The target was a cyanobacterial (Cyanophyceae) acetyltransferase, or possibly one domain of it.

Target sequence: MYPLHRLGMYEDLRNRLSRSPSDYVCLVATLHDETIVGTVEIALRSTYAFNFMGTKRPYISNLAVRLAYRRQGIARKLLLKCEQIALDWGYEKLSLHVLADNYQAQQLYFSKGYKIEKVDSGMDDWFLNRPKKLLLIKSVSV

Starting nanobody, numbered sequentially rather than by an antibody scheme: DVQLQESGGGLVQAGGSLRLSCAASGSFSSFNSMGWWRQAPGKEREFVARIYKDGSTSLADSVKGRFTISIDSAENTLALQMNRLKPEDTAVYYCFAGRGRIYWGQGTQVTVSS

This is the structural model for those sequences.
Amino acid sequence: MYPLHRLGMYEDLRNRLSRSPSDYVCLVATLHDETIVGTVEIALRSTYAFNFMGTKRPYISNLAVRLAYRRQGIARKLLLKCEQIALDWGYEKLSLHVLADNYQAQQLYFSKGYKIEKVDSGMDDWFLNRPKKLLLIKSVSV
Amino acid sequence: DVQLQESGGGLVQAGGSLRLSCAASGSFSSFNSMGWWRQAPGKEREFVARIYKDGSTSLADSVKGRFTISIDSAENTLALQMNRLKPEDTAVYYCFAGRGRIYWGQGTQVTVSS
């Protein structure tokens, strides 16, 4: 029972990976026995399809918590760590996408102060009958 | 608290060079990154350059090949060497350092005349 009650262990996998880029971090949440129950990535990402014109900004992706461990604050804690990393990089804003029909994930992000910046849709999304993506942005102030 | 102080700004003709410096009231090795942002009149702040704790660097596309960021560990200063300056480089340049929060300098004016 100890491992299940000791959630909150977070690791920066860059230290385990040789040659990882300095503008990328993968965080994991682990139980006492090092079982991974959650993950998130943050990276500096270009905002344009033509990268030569784009400005890089902190971008959160691949936030996931194993179903059995949800509703224990793990996703919220992973998001807070990402915000600290963005500040360590010198940025006051973070961004991410969420599907317009993913209301549970939206509720999490809105409760953490993320706001809709724009609705991303393209002809490929329409043609492929894919849900629209919401670009969310949070301003982190200290 | 960390205090950052920029120096080296001024007026320069297009094509010229300037070297900005940023002194910190603490060891630069304690920061996860340091760098420069700039703000031109009427525009949002724009990223210029960053140096990470491991010594790797990142520069904005608009300044690649013209600007170089470095740390002088003997003087405990961050430097931005700016070459081939253009009028569009005119801005207030702010030093920053990241360690759980962002520390900002007060800014130094760079003006590039045509």

All the structures and outcomes below were predicted by computer, and none has been tested in the laboratory.

Step 1 introduced S33N+Y52W into the nanobody, and the result scored far below the starting design. In CDR1, S33 had made a hydrogen bond to the backbone of target D88, while in CDR2, Y52 had rested against target S22 and W89. With both side chains enlarged, the binder could no longer be placed reliably on the target. Either replacement might have crowded the interface, and this pair alone could not show which. The starting design remained the running best.

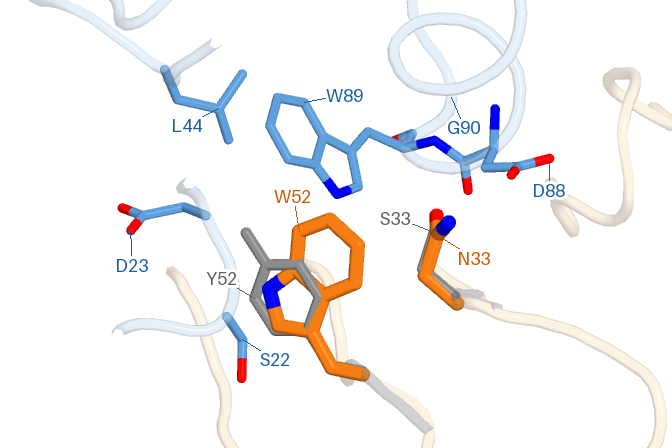
S33N+Y52W on the earlier design's pose near target S22, D88 and W89, with old side chains in gray, new ones in orange and target residues in blue. Each close-up shows one of several predicted models, with close polar atoms joined by dashes; the discussion ignores those that don't recur across predictions.

In step 2, G100L was predicted to destabilize the complex greatly. G100, in CDR3, had used its backbone to form a hydrogen bond with target D88, and the leucine variant had no dependable binding mode. A backbone contact can still depend on residue identity: glycine takes up little room and adopts angles that other residues find difficult. Either property may have helped the loop approach D88, and the glycine was kept.

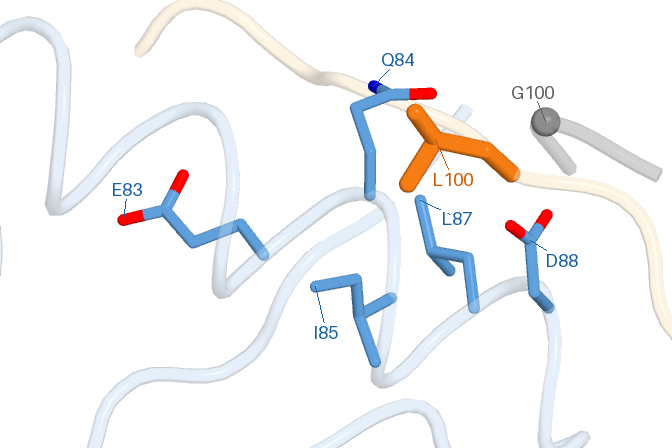
G100L laid onto the earlier design's pose, near target Q84, L87 and D88.

Step 3 tested S33N by itself, and predicted affinity decreased sharply. The hydrogen bond from binder S33 to the backbone of target D88 gave way to an unresolved pose. Asparagine can also donate hydrogen bonds, but its donor lies farther from the main chain, so the contact probably depended on serine's short reach. This replacement was enough to account for the loss in step 1, which left the effect of Y52W unknown.

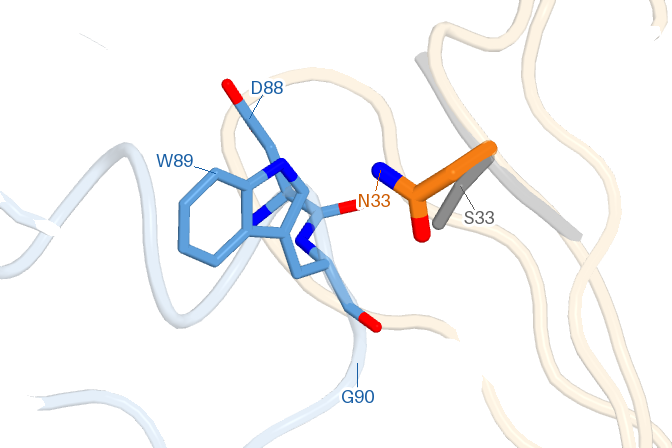
S33N overlaid on the earlier pose, beside target D88, W89 and G90.

For R101I in step 4, the predicted effect was strongly negative. Binder R101, in CDR3, had lain against V142, the target's C-terminal residue. Isoleucine might seem a natural partner for valine, yet the variant found no convincing position on the target. Arginine's length, flexibility or charge may have mattered, although this single contact did not explain so large a change. R101 stayed.

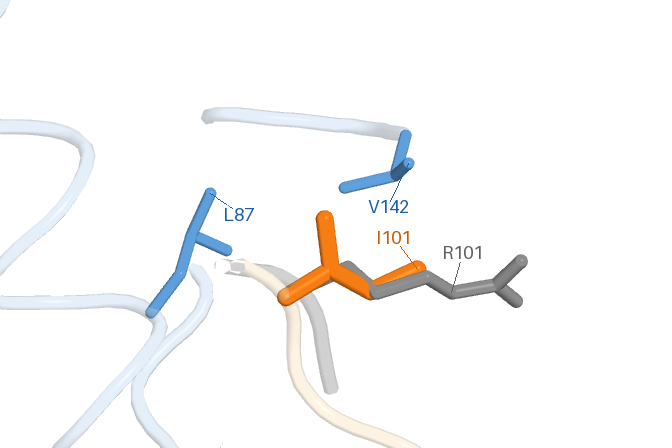
R101I shown in the earlier pose with target L87 and V142.

Step 5 made the CDR2 replacement D54G, which scored far below the running best. Binder D54 had only grazed target S22, but with glycine there the placement of the whole nanobody became uncertain. The contacts offered no explanation. One possibility was that a second glycine next to binder G55 made the loop too flexible. The replacement was dropped.

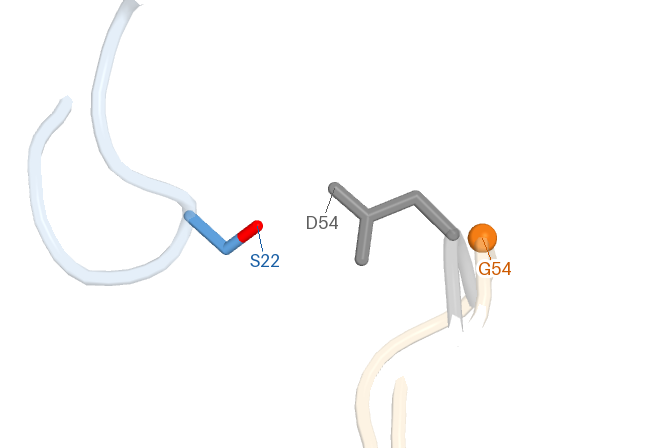
D54G superimposed on the earlier pose, next to target S22.

With S33K+R101G in step 6, predicted affinity decreased steeply. The pair removed the binder serine that bonded to the backbone of target D88 and the binder arginine that touched target V142, and no trustworthy pose emerged. Both positions had already proved sensitive to single replacements, so the loss could not be assigned to either. The starting design was still the running best.

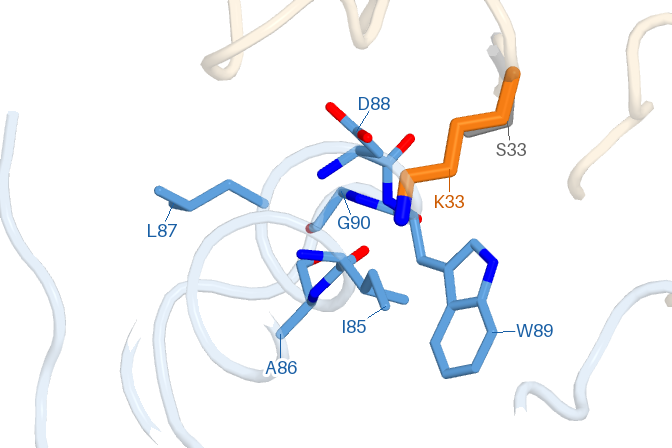
S33K from the pair S33K+R101G, placed on the earlier pose near target L87, D88, W89 and G90.

Step 7 brought in S58D, also in CDR2, and the predicted effect was positive. Binder S58 had made no consistent contact with the target, whereas the new aspartate sat close to target D23. Two nearby negative charges would ordinarily repel, so the contacts did not explain the gain. An indirect effect on the shape of CDR2 was conceivable, but was not demonstrated. S58D was carried forward, and this variant became the running best.

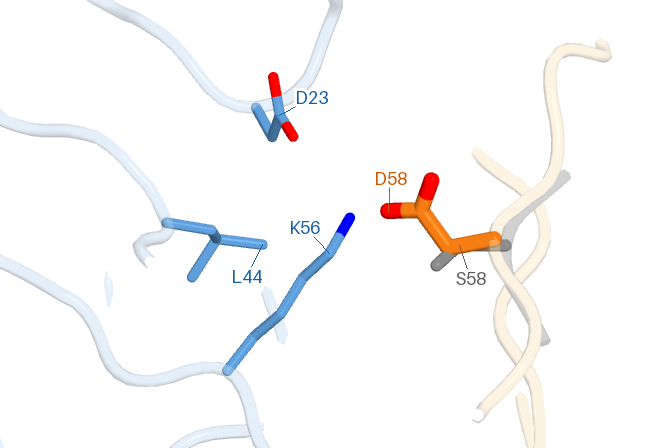
S58D with target D23, L44 and K56.

In step 8, Y52K+D58S was predicted to destabilize the complex severely. Binder Y52 had been lying against target S22, D23 and W89, with binder D58 near the like charge of target D23. Adding a lysine and removing that aspartate might have looked electrostatically attractive, but the binding mode became indeterminate. D58S merely restored the serine of the starting design, which did have a defined pose, so suspicion fell mainly on the lysine. Its charged tip may have been a poor substitute for a ring against the target surface. Neither replacement was retained.

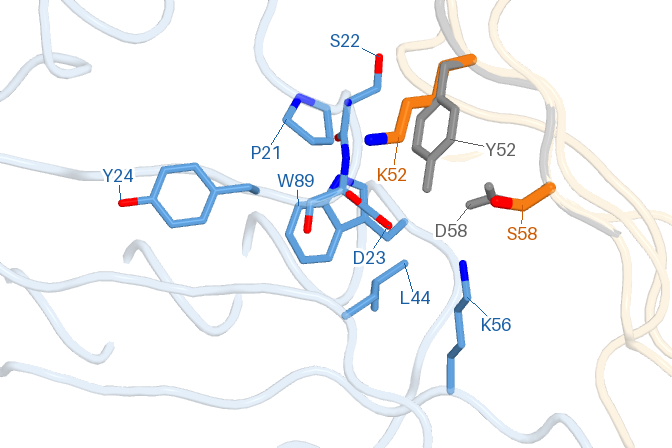
Y52K+D58S laid onto the earlier pose, near target S22, D23, K56 and W89.

Step 9 combined two CDR3 replacements, F96Y+I102Y, and scored far below the running best. Binder F96 had pressed against target G90, and binder I102 had touched target L87, G90, Y91 and E92, where a helix ran into a loop. The double variant could not be docked with any certainty. Because glycine has no side chain, nonpolar groups can come close to the target backbone at G90, and an extra hydroxyl or a larger ring may have spoiled that fit. The two effects were not separated, and both original residues stayed.

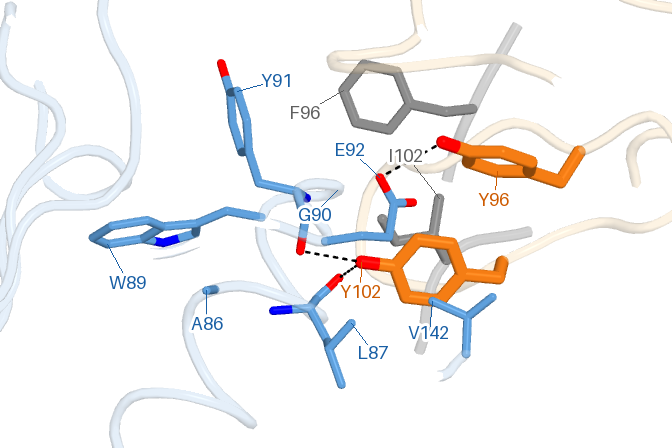
F96Y+I102Y in a close-up that includes target L87, G90, Y91 and E92.

S33R came in step 10, and predicted affinity decreased. In place of serine's hydrogen bond to the backbone of target D88, binder R33 formed a salt bridge with target E92, and the nanobody took up a different pose. The long side chain had apparently found an acidic partner at the cost of the original arrangement. A favorable-looking ion pair thus did not guarantee a better complex, and the S58D design remained the running best.

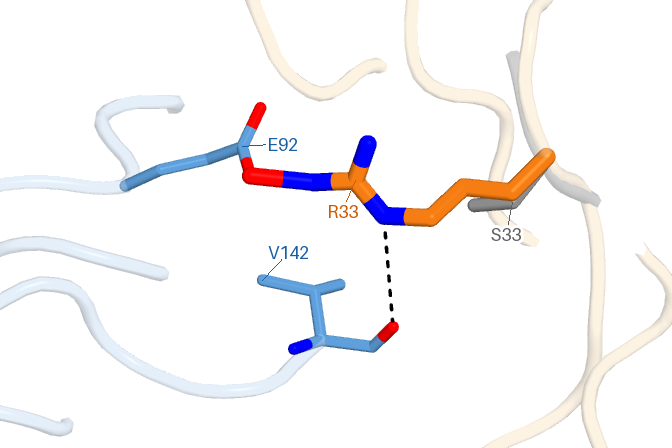
S33R with target E92 and V142, the old binder laid onto the new pose.

Step 11 paired Y52L+G98A, and the variant scored above the running best. In CDR2, the tyrosine had touched target S22, D23 and W89, while the smaller leucine touched only S22. In CDR3, the glycine had just brushed target L87 and D88, while the alanine settled against D88, plausibly filling a small gap with its methyl group.

Contacts also shifted elsewhere. Binder R50 lost its hydrogen bond and packing with target Y91, and binder S56 lost its hydrogen bond to target S22. Meanwhile, two binder framework residues gained contacts, F47 against target Y91 and W104 against target E92. The nanobody seemed to have reseated itself with more use of its framework, though neither replacement could be credited alone. Both joined S58D in the new running best.

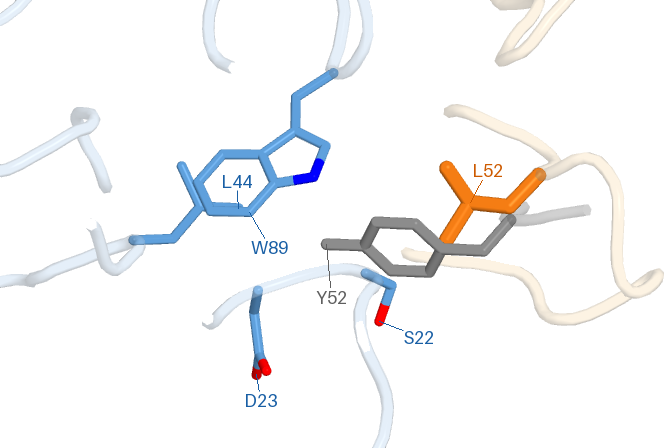
Y52L from the pair Y52L+G98A, with target S22, D23, L44 and W89.

In step 12, D54Y left predicted affinity essentially unchanged. Binder D54 now made only a glancing contact with target S20, and the tyrosine made no lasting contact at all. Neither a negative charge nor a small side chain therefore seemed necessary here. Alongside step 5, which used an earlier design, this suggested that the trouble had been peculiar to glycine. With nothing gained, D54 was kept.

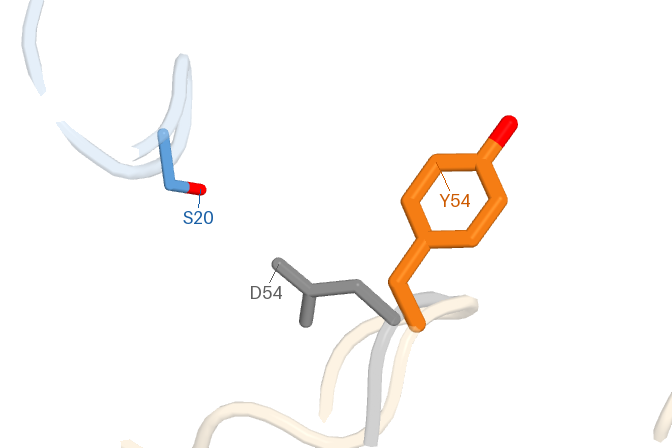
D54Y next to target S20.

Step 13 tried G100K, and the predicted effect was heavily negative. A lysine might in principle have paired with target D88, but the backbone hydrogen bond from binder G100 to that residue was exchanged for an ill-defined pose. A nonpolar and a charged side chain had now fared alike, which supported the inference that the position needed glycine's small size or backbone freedom.

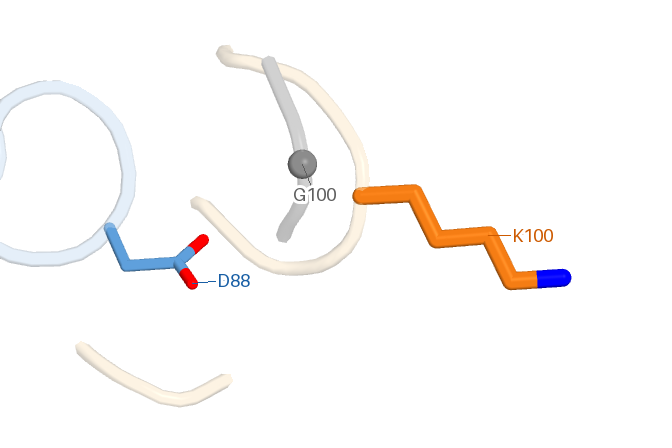
G100K overlaid on the earlier pose, beside target D88.

R50S+I102F, in step 14, scored far below the running best. In that design, binder R50 reached from CDR2 to form hydrogen bonds with the backbone of target S22 and W89, and binder I102 still covered target L87, G90, Y91 and E92. The variant had no credible docked arrangement. Serine was probably too short to bridge the two target segments, and phenylalanine may have fitted poorly where isoleucine had been. Either could have caused the loss, and both were discarded.

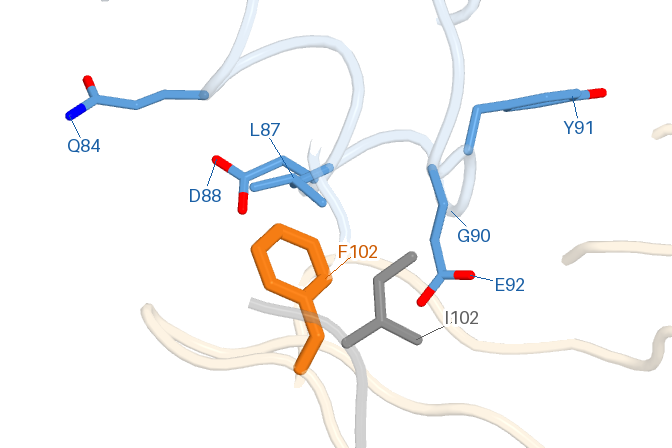
I102F from the pair R50S+I102F, set on the earlier pose near target L87, G90, Y91 and E92.

In step 15, N32D was predicted to destabilize the complex markedly. Binder N32, in CDR1, had both leaned on target D88 and formed a hydrogen bond with it, and after the replacement the pose was uncertain. Aspartate has almost the same shape as asparagine, but lacks the amide donor and carries a negative charge, a likely mismatch with D88. Unlike the aspartate in step 7, this one displaced a direct hydrogen bond. N32 remained.

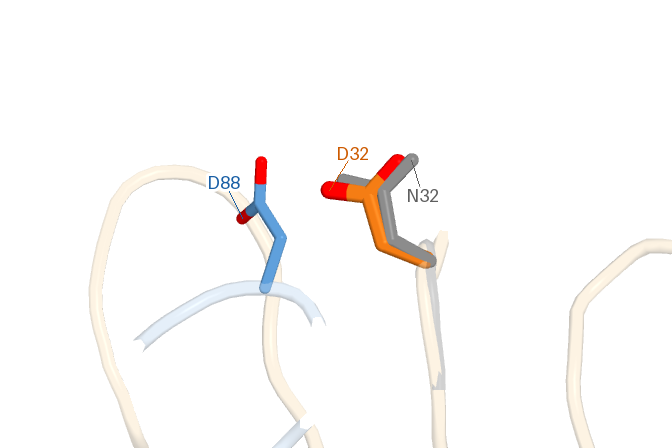
N32D shown in the earlier pose with target D88.

With R50N+L52W in step 16, predicted affinity decreased greatly. Binder R50 had bonded to the backbone of target S22 and W89, and binder L52 had rested on target S22, but the variant did not settle into a clear binding mode. Asparagine lacked arginine's reach, and tryptophan may have been too bulky. Both variants that shortened R50 had scored poorly, as had both with W52, yet each carried a second replacement. The running best was unchanged.

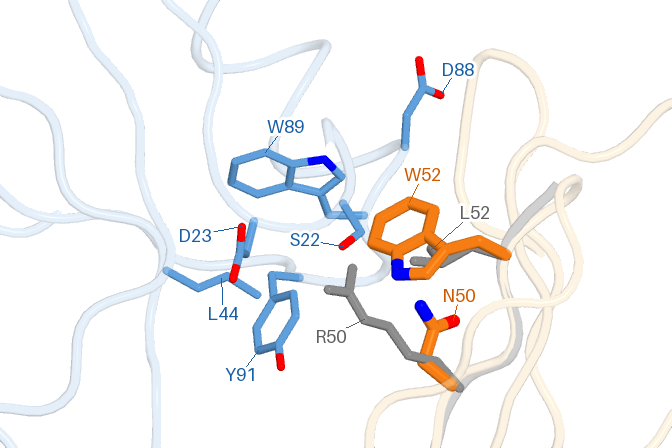
R50N+L52W superimposed on the earlier pose, near target S22, D23, W89 and Y91.

Step 17 applied F96S+G100Y, with a strongly negative predicted effect. Binder F96 had covered target G90, and the backbone of binder G100 had bonded to target D88. With the ring removed from one position and a ring added at the other, no reliable complex was modelled. The earlier results at position 100 suggested that losing glycine could suffice, so little was learned about F96S itself. Neither was carried forward.

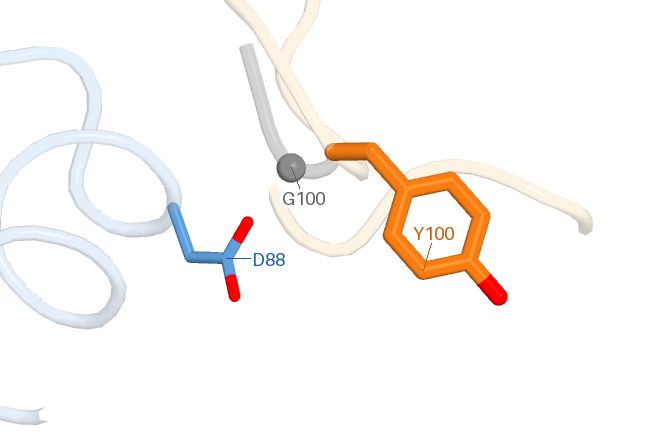
G100Y from the pair F96S+G100Y, laid onto the earlier pose beside target D88.

Step 18 returned to S33R, now in the design carrying L52 and A98, and it scored below the running best. As in step 10, the hydrogen bond from binder S33 to the backbone of target D88 was traded for a salt bridge with target E92 in a different pose. Seeing this in two designs strengthened the inference that the original pose had no use for a long side chain here.

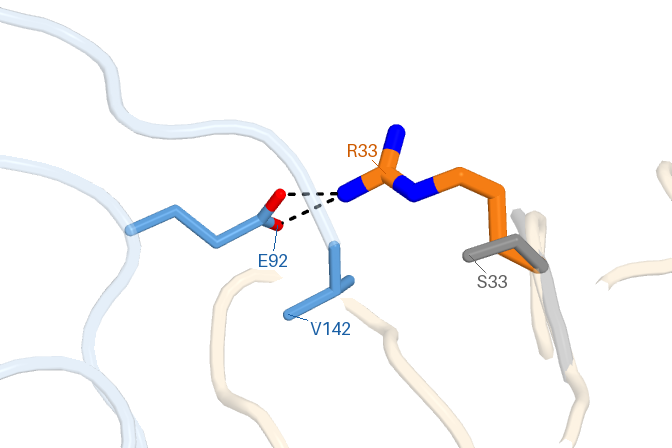
S33R near target E92 and V142, with the old binder overlaid on the new pose.

The best design overall was the one from step 11, carrying Y52L+S58D+G98A. It scored far above the starting design, although its predicted interface was only moderately confident.

Final nanobody sequence: DVQLQESGGGLVQAGGSLRLSCAASGSFSSFNSMGWWRQAPGKEREFVARILKDGSTDLADSVKGRFTISIDSAENTLALQMNRLKPEDTAVYYCFAARGRIYWGQGTQVTVSS

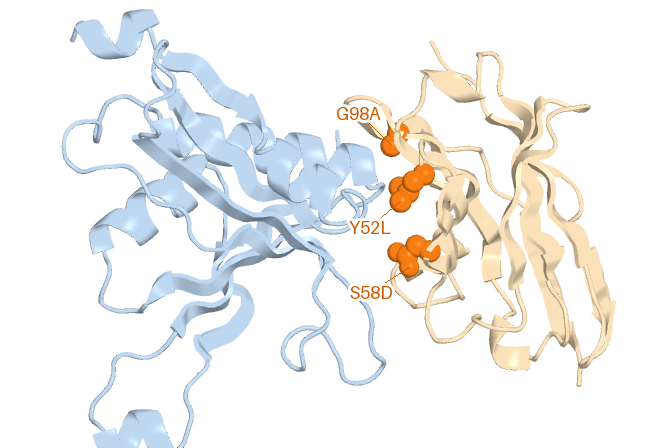
The whole final complex, with the target in pale blue, the binder in pale orange and the side chains that differ from the start as orange spheres.

Taken together, the predictions favored a binder that fitted closely around target L87 through E92. Around target D88, they favored a neutral hydrogen-bond donor at binder N32, a short hydroxyl side chain at S33 and glycine at position 100. Beside target G90, they favored keeping the nonpolar F96 and I102, although these were changed only in pairs. The framework completed the modelled interface: binder W37 bonded to the backbone of target G90, binder W37 and F47 lay against target Y91, binder W104 met target E92, and binder E44 formed a salt bridge with target K93. None of these framework positions was varied.

Toward the target loop containing S22, the favored design kept the long R50 as a bridge to the backbone of target S22 and W89. Binder L52 and A98 were favored as a pair, and D58 was favored for reasons its contacts did not reveal. The predictions argued against an acid at binder position 32, longer side chains at 33, a side chain at 100, glycine at 54 and isoleucine in place of R101. More tentatively, they argued against shortening R50, placing lysine or tryptophan at 52, or putting an aromatic ring at 102.